# Antibody recognition of a Marinomonas Fis family regulator

The target is a Fis family transcriptional regulator from Marinomonas: MVESSREVTLPACSSLLCIFMKKSDKKIDNALRSALTNVCEAALGKVDGFVWLTHVVNYNAFPNSLKIICVFETDEALANAIGAKQDDFFYLLINRELSAVNIQLNKLRQQVGFDTEEACERSHGGKWNERLAKLQPSMKLH

The starting antibody Fv, with heavy chain (HC) and light chain (LC) each numbered sequentially: VH: EVKLQESGPSLVKPSQTLSLTCSVTGDSITSDRWSWIRQFPGNRLEYMGFVSYDGSTFYNPSLKSRISITRDTSKNQYYLDLNSVTTEDTAVYYCANRRLSYWGQGTTVTVSS VL: DIELTQSPATLSVTPGNSVSISCRASQSLFQPNGRQSLFWYQQKSHESPRLLIKYLRILVSGIPSRFSGSGSGTDFTLSINSVETEDLAVYFCQQRYEGLLTFGGGTKLEIK

Folding the sequences together gives this model.
């Protein structure tokens, strides 16, 4: 996924964050985002009820800290997908796309999770940044 | 099949409270989140708010002092009350689920003296 | 609140030709890793709105494949390839980024 170049008007704070991130972590981050964009595009329209995915990571403990969350619209859609073993599609595709960028996950099935918009609405009022923070004990960069 | 049907008065006088009912069939009202949306003359749509699984609500800030959305789980209905209406509240009022995948047919409410 | 601006307000087309309808958001609709909660609705005369496209590009079951959604960030497009007479309607974009849902002002598609 590529952000619009028009978003380069972000405050100087955004520029300072780029300066603080290690170049090796930024390279890994770019590769990771590219691979997961490919996973998301392949899953859209093929897995009924799937709507988007995201990840959380602490680069000081990468790759074991990587968590990937595949988000479905409803609890029912997710249950139907799991019952149809469509979670295997995600495991297979995520492994393939990460391998293509030289990222190997030691515990893939423990590092890939599933969630729903309904659950986020119910528990966090739809505020995904608050819900995802529990999977991200620290976002500190060294 | 989930069906939603609005009911209530078609004419309300300025300064009165507009009260509408949405009757839900084909699903339990506790199984989803339920919205009110209105459409003004000239097609503009405005999201008014919703009632959630536990009865908690979210309201459009522009309406927050005037709006109330409630439900009655025993009747499988939810309601809109809009206080102190003016002619600017003349619109078609729709009930819908939170995801806006099921809509009622809409009911026209005219606010006029 | 996130304002959605649609253009054009009215569009006339001969059946068989293709059209594009623009929706611009007042701020980016990106959420963590590519979530873009942008939706498209069709409303025919005397009917309630009908969902066409969810989450930017996911076509709702039963909607003809001639409809498609595209875009990113703040700029989004509904495309209708080979317009049919039944496509006469008003089209709305809608966002569900956070909190209050808002709609575009609508684009009326007229058939020549």
């Amino acid at each position: 996924m590529v952000e619009s170049s028009r978003e380069v008007t972000l405050p100087a704070c955004s520029s300072l964050l780029c300066i603080f991130m290690k170049k090796s972590d930024k390279k890994i981050d770019n590769a990771l985002r590219s691979a997961l964009t490919n996973v998301c595009e392949a899953a859209l329209g093929k897995v009924d009820g799937f709507v988007w995915l995201t990840h959380v990571v602490n680069y000081n403990a990468f790759p074991n800290s990587l968590k990937i969350i595949c988000v479905f619209e409803t609890d029912e859609a997710l249950a139907n997908a799991i019952g149809a073993k469509q979670d295997d599609f995600f495991y297979l595709l995520i492994n393939r796309e990460l391998s293509a960028v030289n990222i190997q996950l030691n515990k893939l099935r423990q590092q890939v999770g599933f969630d729903t918009e309904e659950a986020c609405e119910r528990s966090h009022g739809g505020k995904w940044n608050e819900r995802l923070a529990k999977l991200q004990p620290s976002m500190k960069l060294h | 099949e989930v069906k939603l049907q609005e009911s209530g008065p078609s004419l309300v006088k300025p300064s009165q409270t507009l009260s509408l009912t949405c009757s839900v069939t084909g699903d339990s009202i506790t199984s989803d989140r339920w919205s009110w949306i209105r459409q003004f003359p000239g097609n503009r749509l405005e999201y008014m708010g919703f009632v959630s699984y536990d009865g908690s609500t979210f309201y459009n800030p522009s309406l927050k002092s005037r709006i109330s959305i409630t439900r009655d789980t025993s009747k499988n209905q939810y309601y809109l009350d809009l206080n102190s209406v003016t002619t600017e509240d003349t619109a078609v009022y729709y009930c819908a689920n939170r995801r806006l995948s099921y809509w009622g047919q809409g009911t026209t409410v005219t606010v006029s003296s | 609140d996130i304002e959605l601006t649609q253009s054009p307000a009215t569009l006339s087309v001969t059946p068989g030709n293709s059209v594009s309808i623009s929706c611009r958001a007042s701020q980016s609709l990106f959420q963590p890793n590519g979530r873009q909660s942008l939706f498209w609705y069709q409303q025919k005369s005397h009917e309630s709105p009908r969902l066409l496209i969810k989450y930017l590009r996911i076509l709702v079951s039963g909607i003809p494949s001639r409809f498609s959604g595209s875009g990113s960030g703040t700029d989004f497009t509904l495309s209708i390839n080979s317009v049919e007479t039944e496509d006469l309607a008003v089209y709305f974009c809608q966002q569900r980024y956070e909190g209050l849902l808002t709609f575009g002002g609508g684009t009326k598609l007229e058939i020549k």

All structures and binding outcomes here are computed, not measured.

## The LC CDR1 and CDR3 loops

Swapping LC arginine 35 to valine is predicted to weaken binding. The arginine lies against target Trp52 and forms a salt bridge with Glu117. Valine lacks both the reach and the charge, a likely explanation, although the variant cannot be placed reliably. The starting design remains the template, the basis for further swaps.

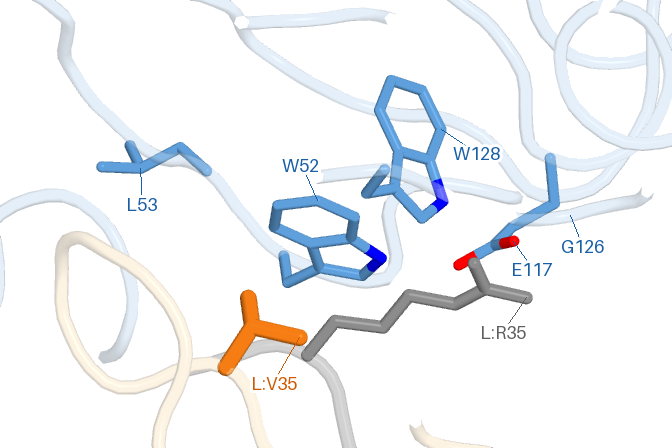
LC arginine 35 (gray) to valine (orange), with target Trp52, Glu117 and Trp128 (blue). The close-ups each come from a single predicted structure, whose polar contacts are dashed; a bond that most other predictions lack is treated as absent in the text.

With LC asparagine 33 to tyrosine, predicted affinity increases, and this variant becomes the template. Asparagine touched target Thr54 and hydrogen-bonded to His55. In a shifted pose, tyrosine keeps those interactions, reaches target helix residues Arg33, Leu36, Thr37 and Cys40, and pairs backbone to backbone with Leu53. The ring probably fills space between helix and strand.

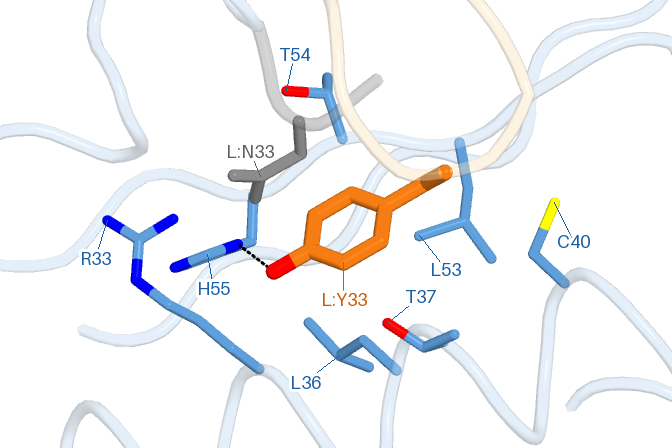
LC asparagine 33 to tyrosine, old binder overlaid on the new pose, with target Leu36, Cys40, Leu53 and His55.

The variant carrying LC tyrosine 97 to arginine is inferior by the score. Tyrosine rested against target Arg6, whereas arginine finds no lasting partner and the pose moves. Lost packing or repulsion between the arginines may be responsible.

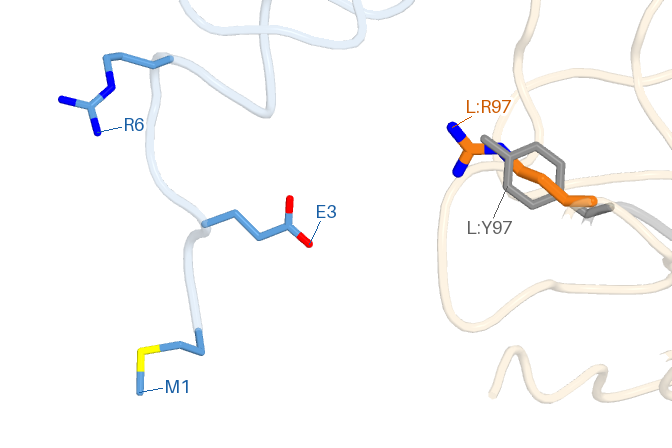
LC tyrosine 97 to arginine, with target Met1, Glu3 and Arg6.

Changing LC glycine 34 to arginine sharply decreases predicted affinity. Glycine only grazes target Cys40, Val51 and Trp52, and the variant has no dependable pose. There may be too little room for a long side chain, or the loop may need glycine's flexibility.

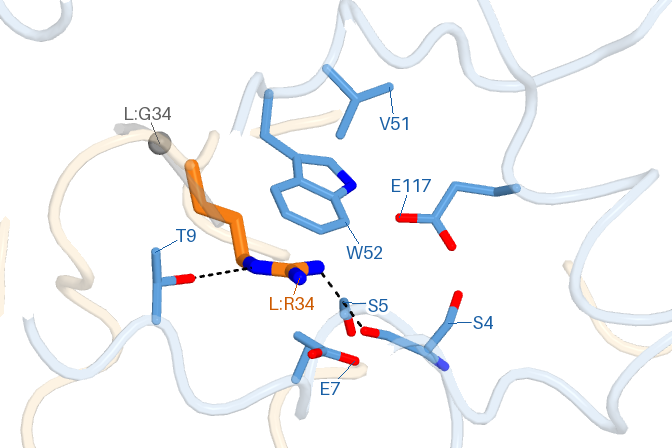
LC glycine 34 to arginine, with target Val51, Trp52 and Glu117.

Together, LC glutamine 31 to isoleucine, proline 32 to tyrosine and tyrosine 97 to glutamate are predicted to weaken binding. In the template, LC Gln31 and Tyr97 both lean on target Arg6, while LC Pro32 brushes target Leu53. The variant's placement is uncertain, and no single swap can be blamed.

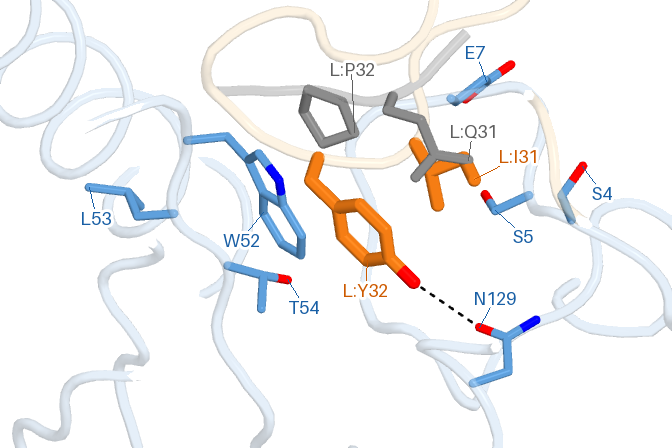
LC proline 32 to tyrosine and glutamine 31 to isoleucine, with target Trp52, Leu53 and Thr54.

LC glycine 99 to aspartate is superior by the score and joins the template. Neither residue holds a steady target contact, so the benefit may be indirect. As the pose adjusts, HC Arg33 hydrogen-bonds to the backbone of target Gly125, HC Tyr53 meets target His124 and Gly125, and HC Arg99 stops packing against target Glu73.

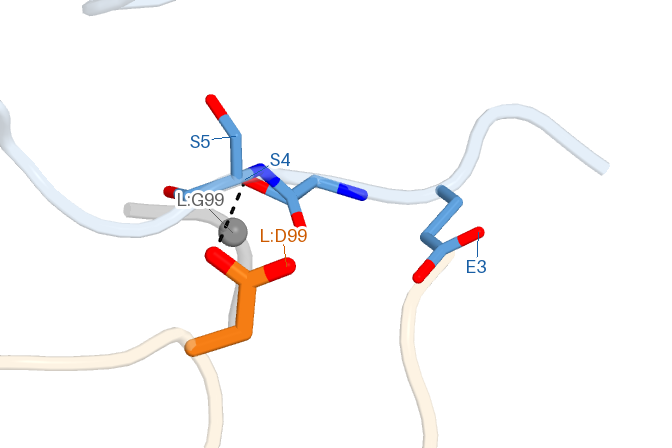
LC glycine 99 to aspartate, with target Glu3, Ser4 and Ser5.

When LC phenylalanine 30 is swapped to leucine, predicted affinity decreases. Neither side chain consistently engages the target. The pose shifts, moving HC Tyr53 from target His124 and Gly125 to Arg122 and letting LC Arg35 pair with target Glu117. These mixed changes do not clearly explain the loss.

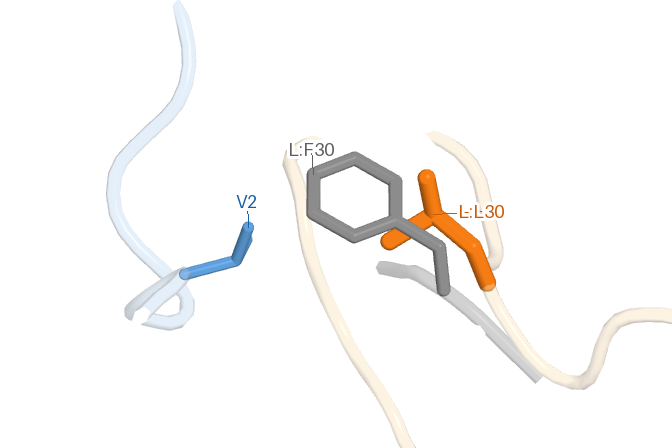
LC phenylalanine 30 to leucine, old binder overlaid on the new pose, with target Val2.

## LC CDR2 and the surface around target Val51

LC tyrosine 55 to phenylalanine is predicted to weaken binding greatly. Tyrosine contacts target Val51 and Trp52 and hydrogen-bonds to Glu117; phenylalanine, in an altered pose, retains only Val51. The missing hydroxyl appears important, since a salt bridge gained between LC Arg35 and target Glu117 does not compensate.

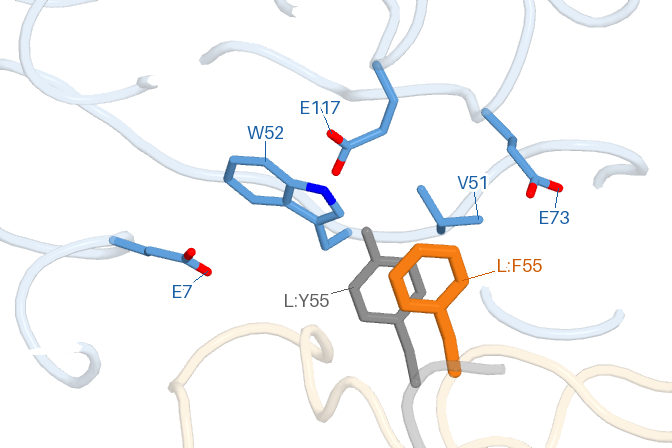
LC tyrosine 55 to phenylalanine, with target Val51, Trp52 and Glu117.

Shortening LC isoleucine 58 to valine leaves predicted affinity essentially unchanged, and the template keeps isoleucine. The larger residue sits against target Leu44 and Val51, while valine merely skims these and Phe50. Close packing here seems to contribute little.

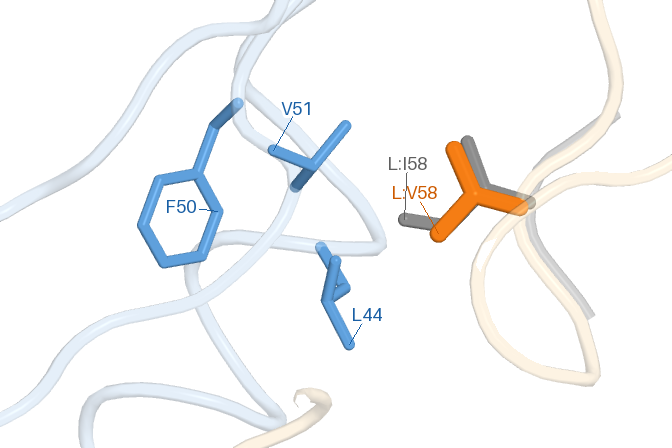
LC isoleucine 58 to valine, with target Leu44, Phe50 and Val51.

## LC CDR1 along the target strand

Made alone, LC proline 32 to tyrosine increases predicted affinity and is carried forward. Proline scarcely reached target Leu53, but tyrosine settles against Trp52, Thr54, Trp128 and Leu132 as the pose shifts. Covering this largely nonpolar patch plausibly supplies the gain. The earlier triple swap may therefore have suffered from its other changes or its different template.

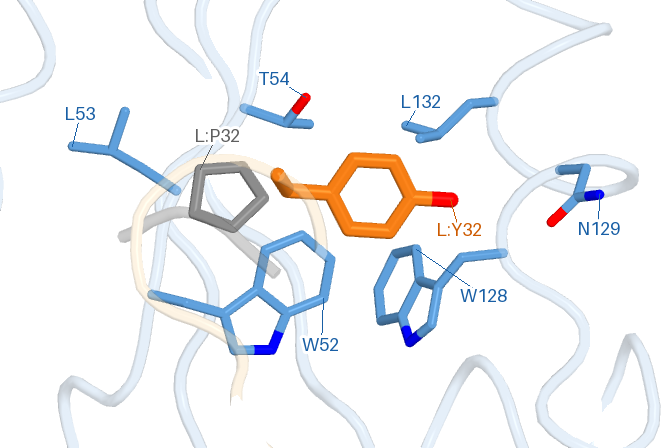
LC proline 32 to tyrosine, old binder overlaid on the new pose, with target Trp52, Thr54, Trp128 and Leu132.

LC arginine 35 to lysine is inferior by the score. Lysine preserves the contact with target Trp52 and the salt bridge to Glu117 but loses Trp128. Arginine's broad, flat guanidinium group probably offers packing that charge alone cannot replace.

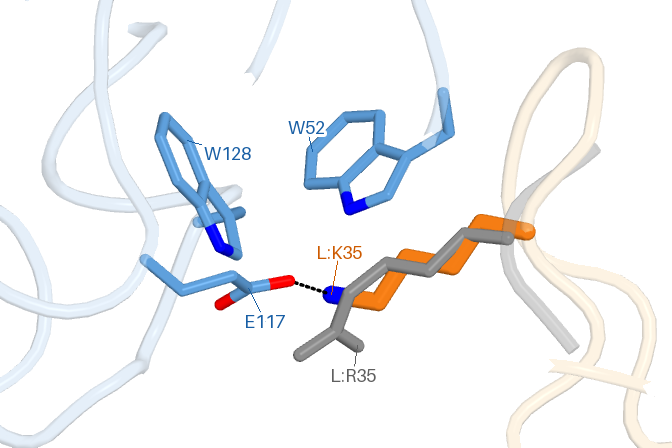
LC arginine 35 to lysine, with target Trp52, Glu117 and Trp128.

Swapping LC tyrosine 33 to proline decreases predicted affinity steeply. Of tyrosine's wide footprint, only target Thr54 remains, and the hydrogen bonds to Leu53 and His55 disappear. In the shifted pose, LC Tyr32 also leaves target Trp52 and Leu132. Proline has neither an aromatic ring nor a backbone NH, so it likely disrupts both packing and strand pairing.

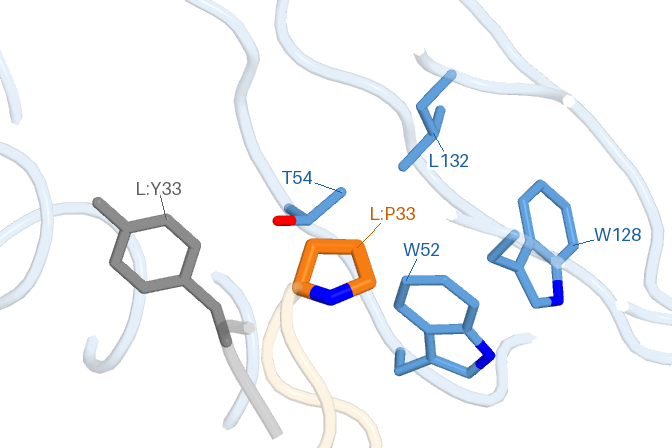
LC tyrosine 33 to proline, old binder overlaid on the new pose, with target Trp52, Thr54 and Leu132.

## HC and LC loops around target Glu117 and Glu121

Combining HC aspartate 32 to glycine, LC phenylalanine 30 to leucine and LC arginine 35 to lysine is predicted to strengthen binding, and all three enter the template. Glycine removes a negative charge near target Glu121 and lightly touches that residue and Arg122, while neighboring HC Arg33 gains hydrogen bonds to target Glu121 and Gly125. LC Leu30 loses phenylalanine's contact with target Pro11, and LC Lys35 again gives up target Trp128. Both LC swaps were unfavorable alone, which makes relief of repulsion a plausible explanation, but no variant isolates the HC swap.

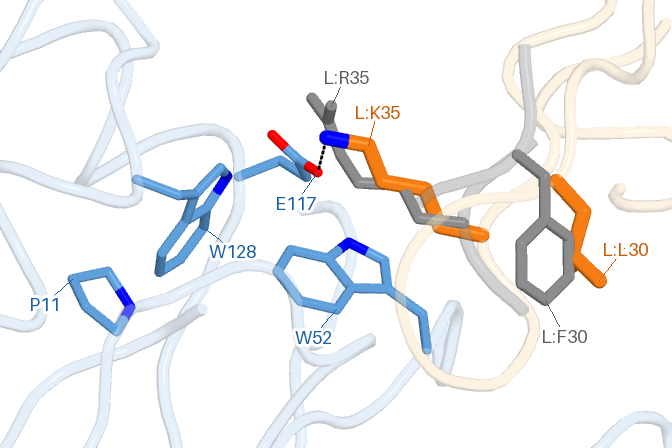
LC arginine 35 to lysine and phenylalanine 30 to leucine, with target Pro11, Trp52, Glu117 and Trp128.

HC arginine 98 to glycine is superior by the score and is retained. Arginine lay against target Glu121, which glycine hardly reaches. However, HC Gly32 gains a backbone hydrogen bond with target Arg122, HC Arg99 meets target Glu118, and LC Ile58 meets target Glu73. Removing bulk may let the surrounding loops seat more closely.

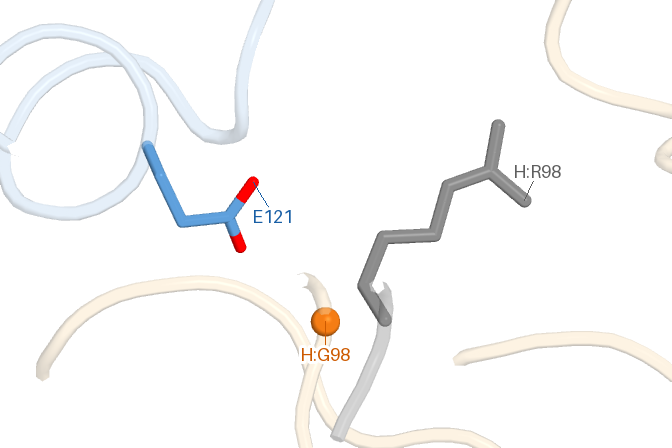
HC arginine 98 to glycine, with target Glu121.

Returning HC glycine 32 to aspartate, LC tyrosine 33 to asparagine and LC lysine 35 to arginine produces a large decrease in predicted affinity. In the template, these positions engage target Arg122, the helix and strand around Leu53, and Trp52 with Glu117, respectively. The variant yields no trustworthy pose. Lost aromatic packing and renewed repulsion would fit earlier results, but the contributions cannot be separated.

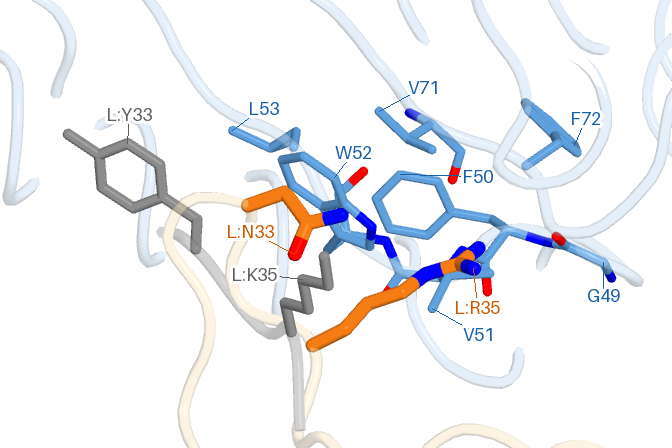
LC tyrosine 33 to asparagine and lysine 35 to arginine, overlaid on the template's pose, with target Val51, Trp52 and Leu53.

## The whole interface

The best design overall is far superior to the start by the score and has a confidently predicted interface. It carries HC Gly32 and Gly98 with LC Leu30, Tyr32, Tyr33, Lys35 and Asp99: VH: EVKLQESGPSLVKPSQTLSLTCSVTGDSITSGRWSWIRQFPGNRLEYMGFVSYDGSTFYNPSLKSRISITRDTSKNQYYLDLNSVTTEDTAVYYCANGRLSYWGQGTTVTVSS VL: DIELTQSPATLSVTPGNSVSISCRASQSLLQYYGKQSLFWYQQKSHESPRLLIKYLRILVSGIPSRFSGSGSGTDFTLSINSVETEDLAVYFCQQRYEDLLTFGGGTKLEIK

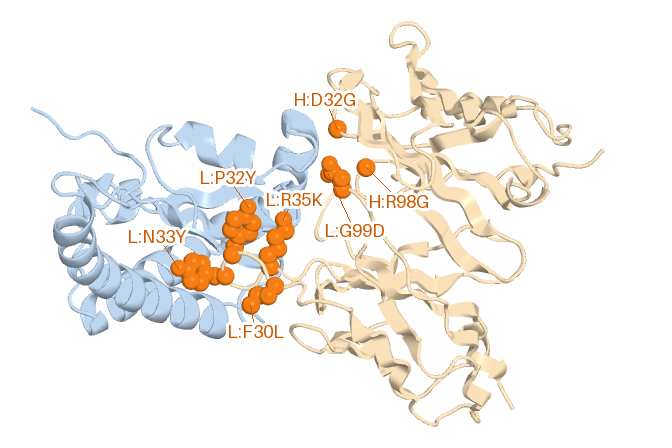
The final complex, with the target pale blue, the binder pale orange and side chains that differ from the start as orange spheres.

The predictions favor aromatic side chains along the target's strand: LC Tyr33 between Leu53 to His55 and the adjacent helix, and LC Tyr32 over target Trp52 and Thr54. Target Glu117 is best served by the hydroxyl of LC Tyr55 and a long, positive side chain at LC 35, where arginine beats lysine in direct comparison. Aspartate is favored at LC 99 and pairs with target Lys127 in the final model.

Near target Glu121, the favored design has small, uncharged residues at HC 32 and 98, with HC Arg33, Tyr53 and Arg99 supplying side-chain contacts. The predictions argue against asparagine or proline at LC 33, arginine at LC 34 or 97, valine at LC 35 and phenylalanine at LC 55, and, less certainly, against a negative charge at HC 32.